# Fitting an antibody to a DUF1963 domain from Gordonia

A tyrosine stands on a β-strand of the target, a DUF1963 domain-containing protein from an unclassified Gordonia, offering a ring to pack against and a hydroxyl for hydrogen bonding. Other aromatic side chains lie nearby, along with a loop rich in glutamate and leucine. The binder is an antibody Fv.

Target sequence: MTQPQRGNVRVHFTKAEMEEGLLETGHPYPDVIWKVEGGVLFMRFASSNQGENSWDYIFSPSKWAWIETE

Starting design: VH: QVQLVQSGGGLVQPGGSLRVSCAASGFTFSKSTMDWVRQAPGKGFEWVGRSRSEADGYTTEYAASVRGRFTISRHTSEDLLYLELNTVKTEDTAVYFCAREPKSPSEVRSYEGLFDIWGQGTMVTVSS VL: DIQMTQSPSSVSASVGDRVIITCRASQGINRELAWYQQKPGRAPRLLIYDGIFPKSGVPSRFSGRGSGTEFTLTINSLQPEDFATYYCQQYYDYPGTFGGGTKVEIK

Structure prediction before any mutation:
Amino acid sequence: MTQPQRGNVRVHFTKAEMEEGLLETGHPYPDVIWKVEGGVLFMRFASSNQGENSWDYIFSPSKWAWIETE
Amino acid sequence: QVQLVQSGGGLVQPGGSLRVSCAASGFTFSKSTMDWVRQAPGKGFEWVGRSRSEADGYTTEYAASVRGRFTISRHTSEDLLYLELNTVKTEDTAVYFCAREPKSPSEVRSYEGLFDIWGQGTMVTVSS
Amino acid sequence: DIQMTQSPSSVSASVGDRVIITCRASQGINRELAWYQQKPGRAPRLLIYDGIFPKSGVPSRFSGRGSGTEFTLTINSLQPEDFATYYCQQYYDYPGTFGGGTKVEIK
């Protein structure tokens, strides 16, 4: 069971996804709660008053390549 | 450079017809959903309609205010988006913008109806 | 349709002022809200998407906040090029709808 982490995250998308007309190629997400489970990247804003399994962003393995954390 | 360059427009009488064109460059036109949005003089914006991507069969949708009168189509080999205004009314007087919807990489967040790139606008005046 | 209400409809401000523009949705729209800037005779320019993210090239004095039904655009230290009309827009549900606009004028 993967424990979520909290911090600033920049998501870098796969080359194929970058060619699809994205708003940003390395997209910053400030102050998020995030985890990687089964290669899927889950993120929610830390300020969100949503349930523990309510995610603002879910990126499948084919969509995201790596992340930078702070 | 990603850009949308519009042409056409002008003066048309009530009941008449007019075509507005939008030329896309710098991105894969066939993979993008494209929209028309209008702004009446001194007013805010009203969504007019859209043409979905090739993956969705280039299907079209229209606002209720224009359904049955306006037609959106594409010239896919020339990367052109068209808006045909038919049976026009004075309330159709507006600046017409074409716009692109960006792609969302997220499984749970859609950018349908968000517009990241806009054409410069084309004035259509419906007047007797 | 989801109704978007902007306030104020206009504001007179001086260079260097802080300007706050509010947008309210008639139902919850999560964070699926954009802010656009439009200068007279020009196309709108996307400033902020998903309520908080600045589009590339947007000056840092522009910031967005909010979720659910209440959203704000803040311009910290207003500059001469910021005199324009600002629009919010929801893309949570079809059809996407725009606020009535807020005109920011020089005092």

All structures and binding changes described here come from computation, not experiment. Numbering runs sequentially along each chain. Binder residues are marked VH or VL, and unmarked residues belong to the target.

At the outset, CDR-H3 lies along Tyr57, Ile58 and Phe59 and reaches Leu23, while VL covers His27, Tyr29 and Phe45. Each trial mutates the running best, initially the starting design, and is compared with it.

## Trial 1. VH V108N and VL Y49W

VH Val108, in CDR-H3, packs on Tyr57 and Ile58. The framework residue VL Tyr49 rests against Leu23 and His27 and hydrogen-bonds to the latter.

The pair is predicted to be harmless but no improvement, and the starting design stays. VH Asn108 retains the packing and adds hydrogen bonds to the backbone of Trp55 and Ile58. VL Trp49 gains Leu22 but loses the His27 bond. Gains and losses may cancel.

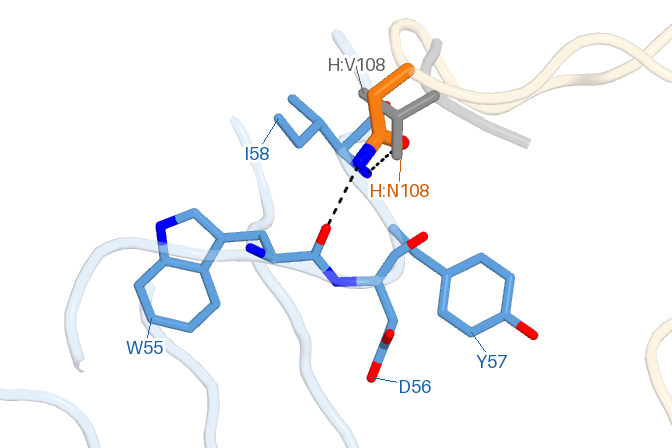
VH V108N beside Trp55, Asp56, Tyr57 and Ile58, with the old side chain gray, the new one orange and target residues blue. Throughout, dashed lines are the polar contacts of just the one model drawn; the text goes by what most predictions agree on, which may be fewer bonds.

## Trial 2. VH Y111E and VL Y49K

Both tyrosines lean on Leu23, VH Tyr111 from CDR-H3 and VL Tyr49 while also engaging His27.

The mutations are predicted to destabilize the complex severely and are dropped. No reliable binding geometry emerges, so new contacts cannot be read. Plausibly, charged groups make poor replacements for rings covering a leucine, since burying them costs hydration.

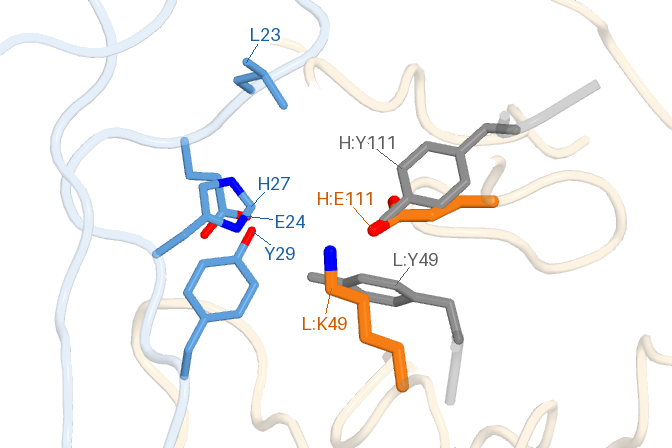
VL Y49K and VH Y111E, shown with Leu23, Glu24, His27 and Tyr29.

## Trial 3. VH S104G and VH V108F

Within CDR-H3, VH Ser104 only grazes Glu17, whereas VH Val108 sits against Tyr57 and Ile58.

The predicted effect is strongly negative, and neither mutation is kept. The variant cannot be placed on the target with confidence. Glycine may loosen the loop, or phenylalanine may be too large for a space that accepts valine and asparagine.

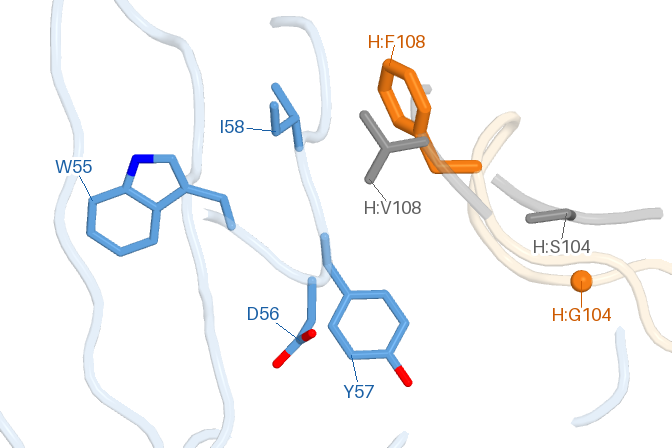
VH V108F and VH S104G, with Trp55, Asp56, Tyr57 and Ile58 drawn.

## Trial 4. VH P102A and VH P105S

Two CDR-H3 prolines change. VH Pro102 touches Leu23, and VH Pro105 nestles among Phe13, Glu17, Leu22 and Phe59.

The computed outcome is neutral, leaving the starting design in place. VH Ala102 packs on Leu22. VH Ser105 gives up Phe13 and Leu22 but keeps Phe59 and hydrogen-bonds to Glu17, which may offset the lost nonpolar contact. Neither proline appears indispensable.

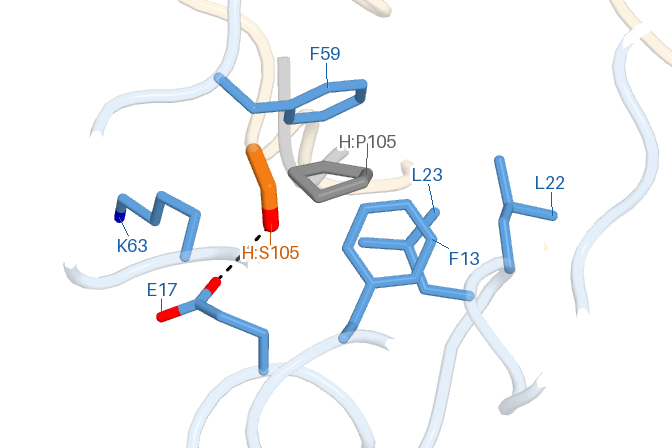
VH P105S among Phe13, Glu17, Leu22, Leu23, Phe59 and Lys63.

## Trial 5. VH P105A and VH S106Y

VH Pro105 again gives way in its niche by Phe13 and Phe59. Its neighbor VH Ser106 packs on Phe59 and hydrogen-bonds to the Ile58 backbone.

This combination is computed to be unfavorable and is discarded. VH Ala105 no longer reaches Phe13 or Leu22. VH Tyr106 packs on Leu23, Tyr57 and Phe59 and bonds to Tyr29, but the bond to Ile58 is gone. Since a small residue at VH 105 was tolerated before, losing the serine's hold on the strand is the likelier cost.

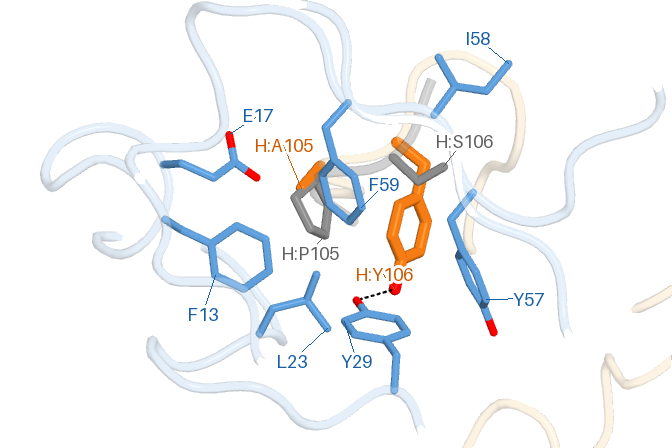
VH P105A and VH S106Y with Phe13, Glu17, Leu23, Tyr29, Tyr57, Ile58 and Phe59.

## Trial 6. VH S32H and VL R31F

VH Ser32, in CDR-H1, has no consistent contact with the target. VL Arg31, in CDR-L1, lies on Phe45 and hydrogen-bonds to Ser47.

Together the mutations are predicted to stabilize the complex, and the variant becomes the running best. VH His32 packs on Glu20 and hydrogen-bonds to it. VL Phe31 forgoes Ser47 and packs on Phe45 and Asp56. A new polar contact and an aromatic partner for Phe45 could each contribute. VH Pro102 also shifts from Leu23 to Leu22, and VH Pro105 does the reverse.

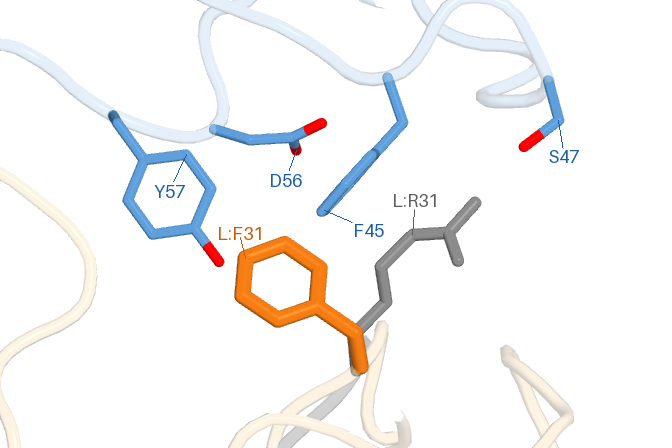
VL R31F next to Phe45, Ser47, Asp56 and Tyr57.

## Trial 7. VL F31Y and VL D50W

VL Phe31 covers Phe45 and Asp56, while VL Asp50, in CDR-L2, hydrogen-bonds to Tyr57.

The pair is predicted to be very harmful and is rejected. The antibody adopts a different pose, with VL Tyr31 on Pro30 and Phe45, and VL Trp50 on His27 and Pro30. Replacing a small hydrogen-bond acceptor with a bulky indole probably disrupts the fit around Tyr57, though the added hydroxyl may share the blame.

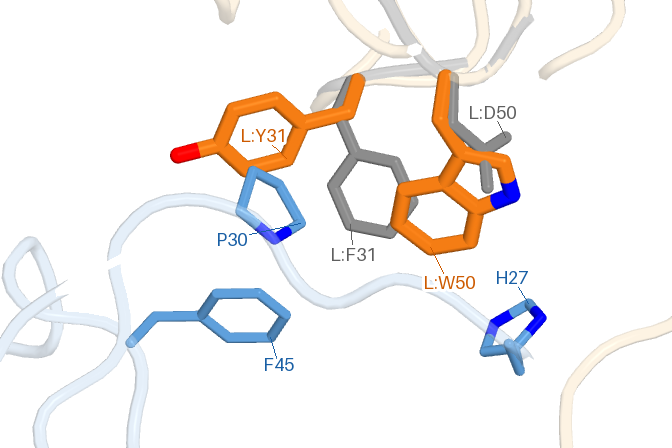
VL F31Y and VL D50W near His27, Pro30 and Phe45, with the earlier binder superposed on the variant's pose.

## Trial 8. VH S106T and VH Y111Q

VH Ser106 holds the Ile58 backbone and touches Tyr57 and Phe59. VH Tyr111 now rests on Leu22.

The predicted effect is negative, so the running best stands. VH Thr106 reproduces the serine's contacts, but VH Gln111 leaves Leu22 and merely brushes Leu23. That points toward the lost ring as the cause, although VH His32 also stops packing on Glu20.

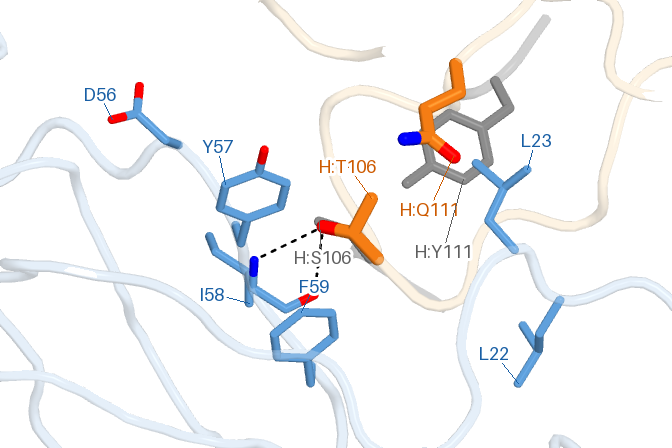
VH S106T and VH Y111Q with Leu22, Leu23, Asp56, Tyr57, Ile58 and Phe59.

## Trial 9. VH Y111F and VL Y49L

VH Tyr111 packs on Leu22. VL Tyr49 spans Leu22 and Leu23 and hydrogen-bonds to His27.

These mutations are predicted to destabilize the complex and are not retained. Both new side chains preserve the leucine packing, but VL Leu49 cannot bond to His27, and VH packing on Glu20 thins. Tryptophan also lost that bond without a net penalty, so VL 49 may need to engage His27 in some way, by ring or by hydroxyl.

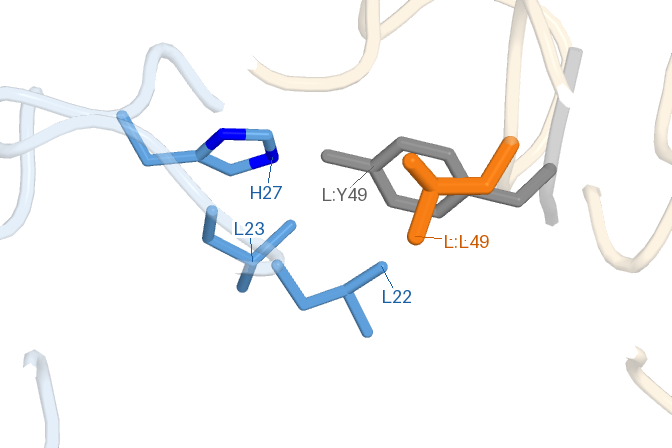
VL Y49L facing Leu22, Leu23 and His27.

## Trial 10. VH E107A and VL Y49Q

VH Glu107 packs on Ile58, and their backbones share a hydrogen bond. VL Tyr49 bridges the two leucines and His27.

The result is computed to be highly unfavorable, and the variant is set aside. Its placement is too uncertain to yield contacts. Alanine can still form backbone bonds, so suspicion falls more on removing the VL ring, though reduced packing on Ile58 may matter too.

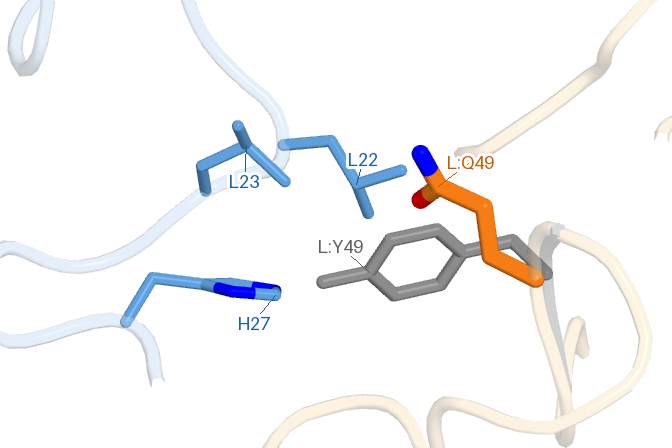
VL Y49Q with Leu22, Leu23 and His27, the variant superposed on the earlier design's pose.

## Trial 11. VH L114V and VL F31Y

VH Leu114, in CDR-H3, makes only glancing contact with Leu22. VL Phe31 sits on Phe45 and Asp56.

The pair is predicted to be harmful, and the running best is unchanged. VH Val114 has no steady target contact. VL Tyr31 keeps Phe45 and bonds to Ser47 but leaves Asp56. Both variants bearing this tyrosine fare poorly, suggesting that the hydroxyl shifts the ring unhelpfully, but neither isolates it.

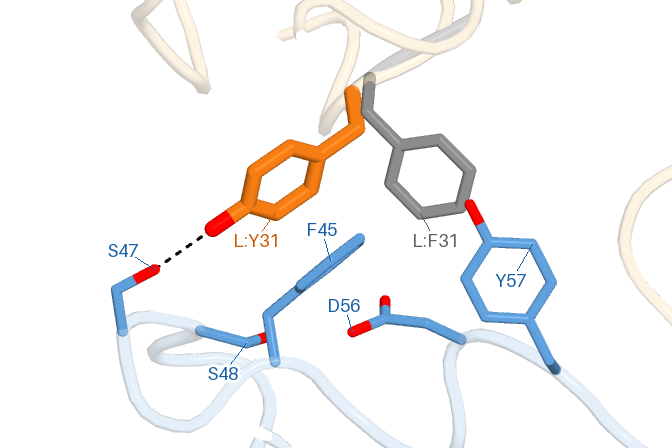
VL F31Y alongside Phe45, Ser47, Ser48, Asp56 and Tyr57.

## Trial 12. VH H32W and VH R109S

VH His32 packs on and bonds to Glu20. VH Arg109, in CDR-H3, originally engaged Tyr57 but now just skims Asp56.

The predicted effect is positive, and both mutations enter the running best. VH Trp32 packs on Glu19 instead, VH Ser109 stays at the fringe of Asp56 and Tyr57, and VL Phe53 gains Pro30. The contacts offer no clear explanation, but a broader ring against the loop or the removal of an underused, flexible arginine could help.

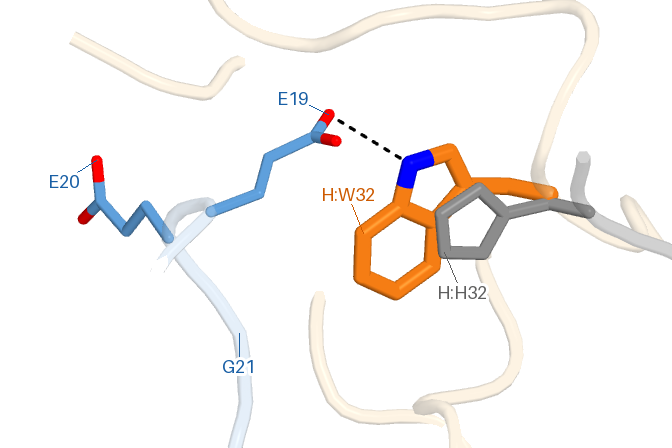
VH H32W against Glu19, Glu20 and Gly21.

## Trial 13. VH E107I and VL D93S

VH Glu107 meets Ile58 through packing and a backbone hydrogen bond. VL Asp93, in CDR-L3, makes no lasting target contact.

Predicted stability is essentially unchanged, and the mutations are not adopted. VH Ile107 makes the same contacts as glutamate, and VL Ser93 remains uninvolved. VH 107 seems to need its backbone bond and some packing rather than a charge.

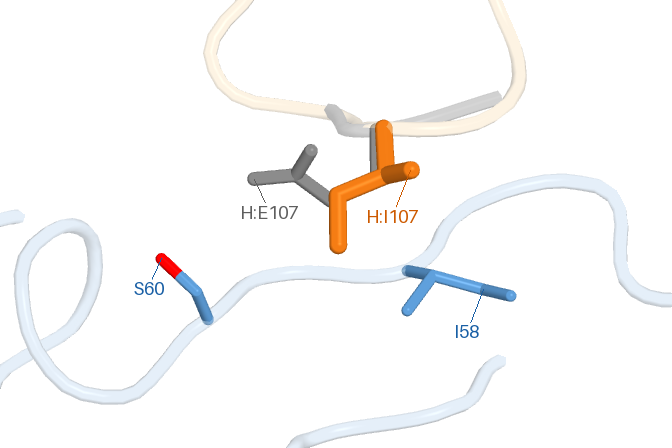
VH E107I beside Ile58 and Ser60.

## Trial 14. VH R52K and VH P105L

VH Arg52, in CDR-H2, has no persistent contact with the target. VH Pro105 now touches Phe13, Glu17, Leu23, Phe59 and Lys63.

The mutations are predicted to be helpful, giving a new running best. VH Lys52 likewise makes no steady contact. VH Leu105 keeps the proline's partners except Lys63, and may fill the largely nonpolar niche more fully. Elsewhere, VH Trp32 now bonds to Glu20 and packs on Glu20 and Gly21, while VL Leu46 meets Leu22. The credit cannot be assigned to either mutation alone.

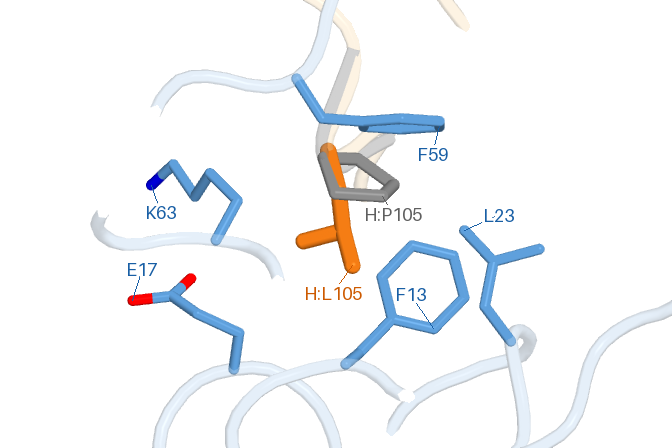
VH P105L among Phe13, Glu17, Leu23, Phe59 and Lys63.

## Trial 15. VH W32H and VH L105P

Two positions revert to earlier residues. VH Trp32 holds Glu20 and Gly21, and VH Leu105 contacts Phe13, Glu17, Leu23 and Phe59.

The double reversion is computed to be unfavorable and is dropped. VH His32 scarcely reaches the loop, and VH Pro105 trades Leu23 for Leu22. VH Arg100 loses its bond to the Glu20 backbone, and a new salt bridge from VH Lys31 to Glu20 apparently fails to compensate. At least one of the two larger side chains therefore seems to matter.

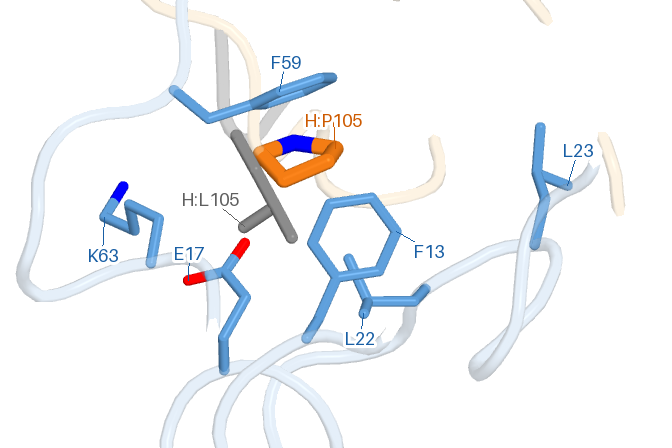
VH L105P with Phe13, Glu17, Leu22, Leu23, Phe59 and Lys63.

## Trial 16. VH K103P and VH E112D

Both sites lie in CDR-H3, where VH Lys103 lightly touches Leu23 and VH Glu112 has no regular target partner.

The predicted effect is negative, and the running best is retained. VH Pro103 packs on Gly21, while VH Asp112 stays uninvolved. Although some contacts appear elsewhere, VH Trp32 loses Gly21, VL Leu46 loses Leu22, and VL Asn30 loses its bond to Gln50. A change in loop shape may be shifting the wider interface.

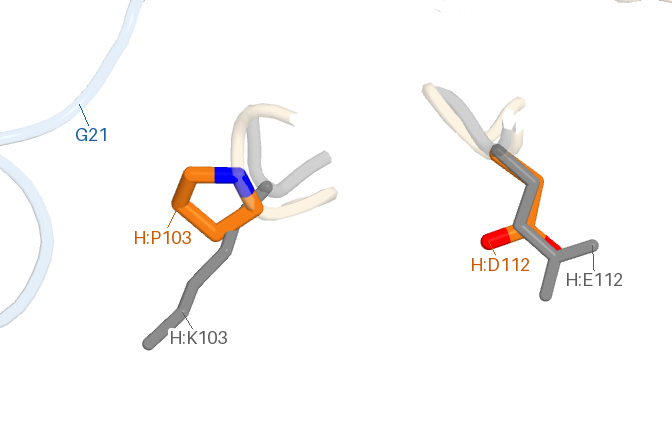
VH K103P and VH E112D, with Gly21 drawn.

## The resulting design

The overall best comes from trial 14 and carries VH S32W, R52K, P105L and R109S with VL R31F. Its interface is modelled confidently, and its complex is predicted to be much more stable than the starting one.

Final design: VH: QVQLVQSGGGLVQPGGSLRVSCAASGFTFSKWTMDWVRQAPGKGFEWVGRSKSEADGYTTEYAASVRGRFTISRHTSEDLLYLELNTVKTEDTAVYFCAREPKSLSEVSSYEGLFDIWGQGTMVTVSS VL: DIQMTQSPSSVSASVGDRVIITCRASQGINFELAWYQQKPGRAPRLLIYDGIFPKSGVPSRFSGRGSGTEFTLTINSLQPEDFATYYCQQYYDYPGTFGGGTKVEIK

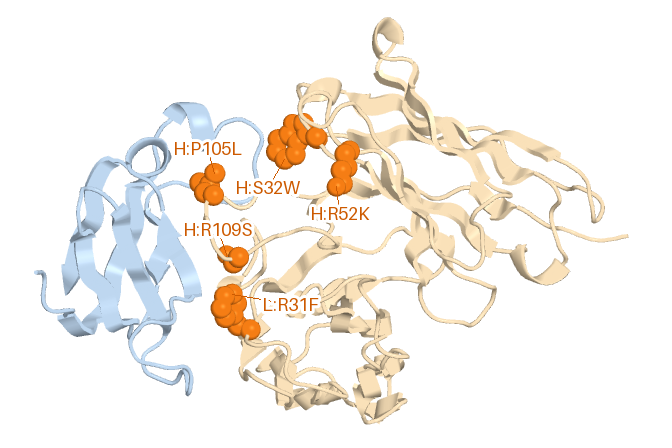
The whole final complex, with the target pale blue, the binder pale orange and side chains that differ from the start as orange spheres.

## What the target asks of a binder

Along the Tyr57 to Phe59 strand, the predictions favor a close-fitting CDR-H3. That means a small hydroxyl residue at VH 106 to bond to the Ile58 backbone, backbone pairing at VH 107, and a compact side chain at VH 108. VL Asp50 supplies a partner for Tyr57.

The nonpolar surfaces favor leucine at VH 105 by Phe13 and Phe59, tyrosines at VH 111 and VL 49 over the Leu22 and Leu23 patch, and phenylalanine at VL 31 against Phe45. VL 49 should also reach His27, as VL Phe53 does. At Glu20 and Gly21, tryptophan at VH 32 offers both packing and a hydrogen bond.

The predictions argue against charged or amide replacements for the two tyrosines, bulky rings at VH 106, VH 108 or VL 50, and, more tentatively, tyrosine at VL 31 or proline at VH 103. Because every trial pairs two mutations, each single-position preference remains an inference.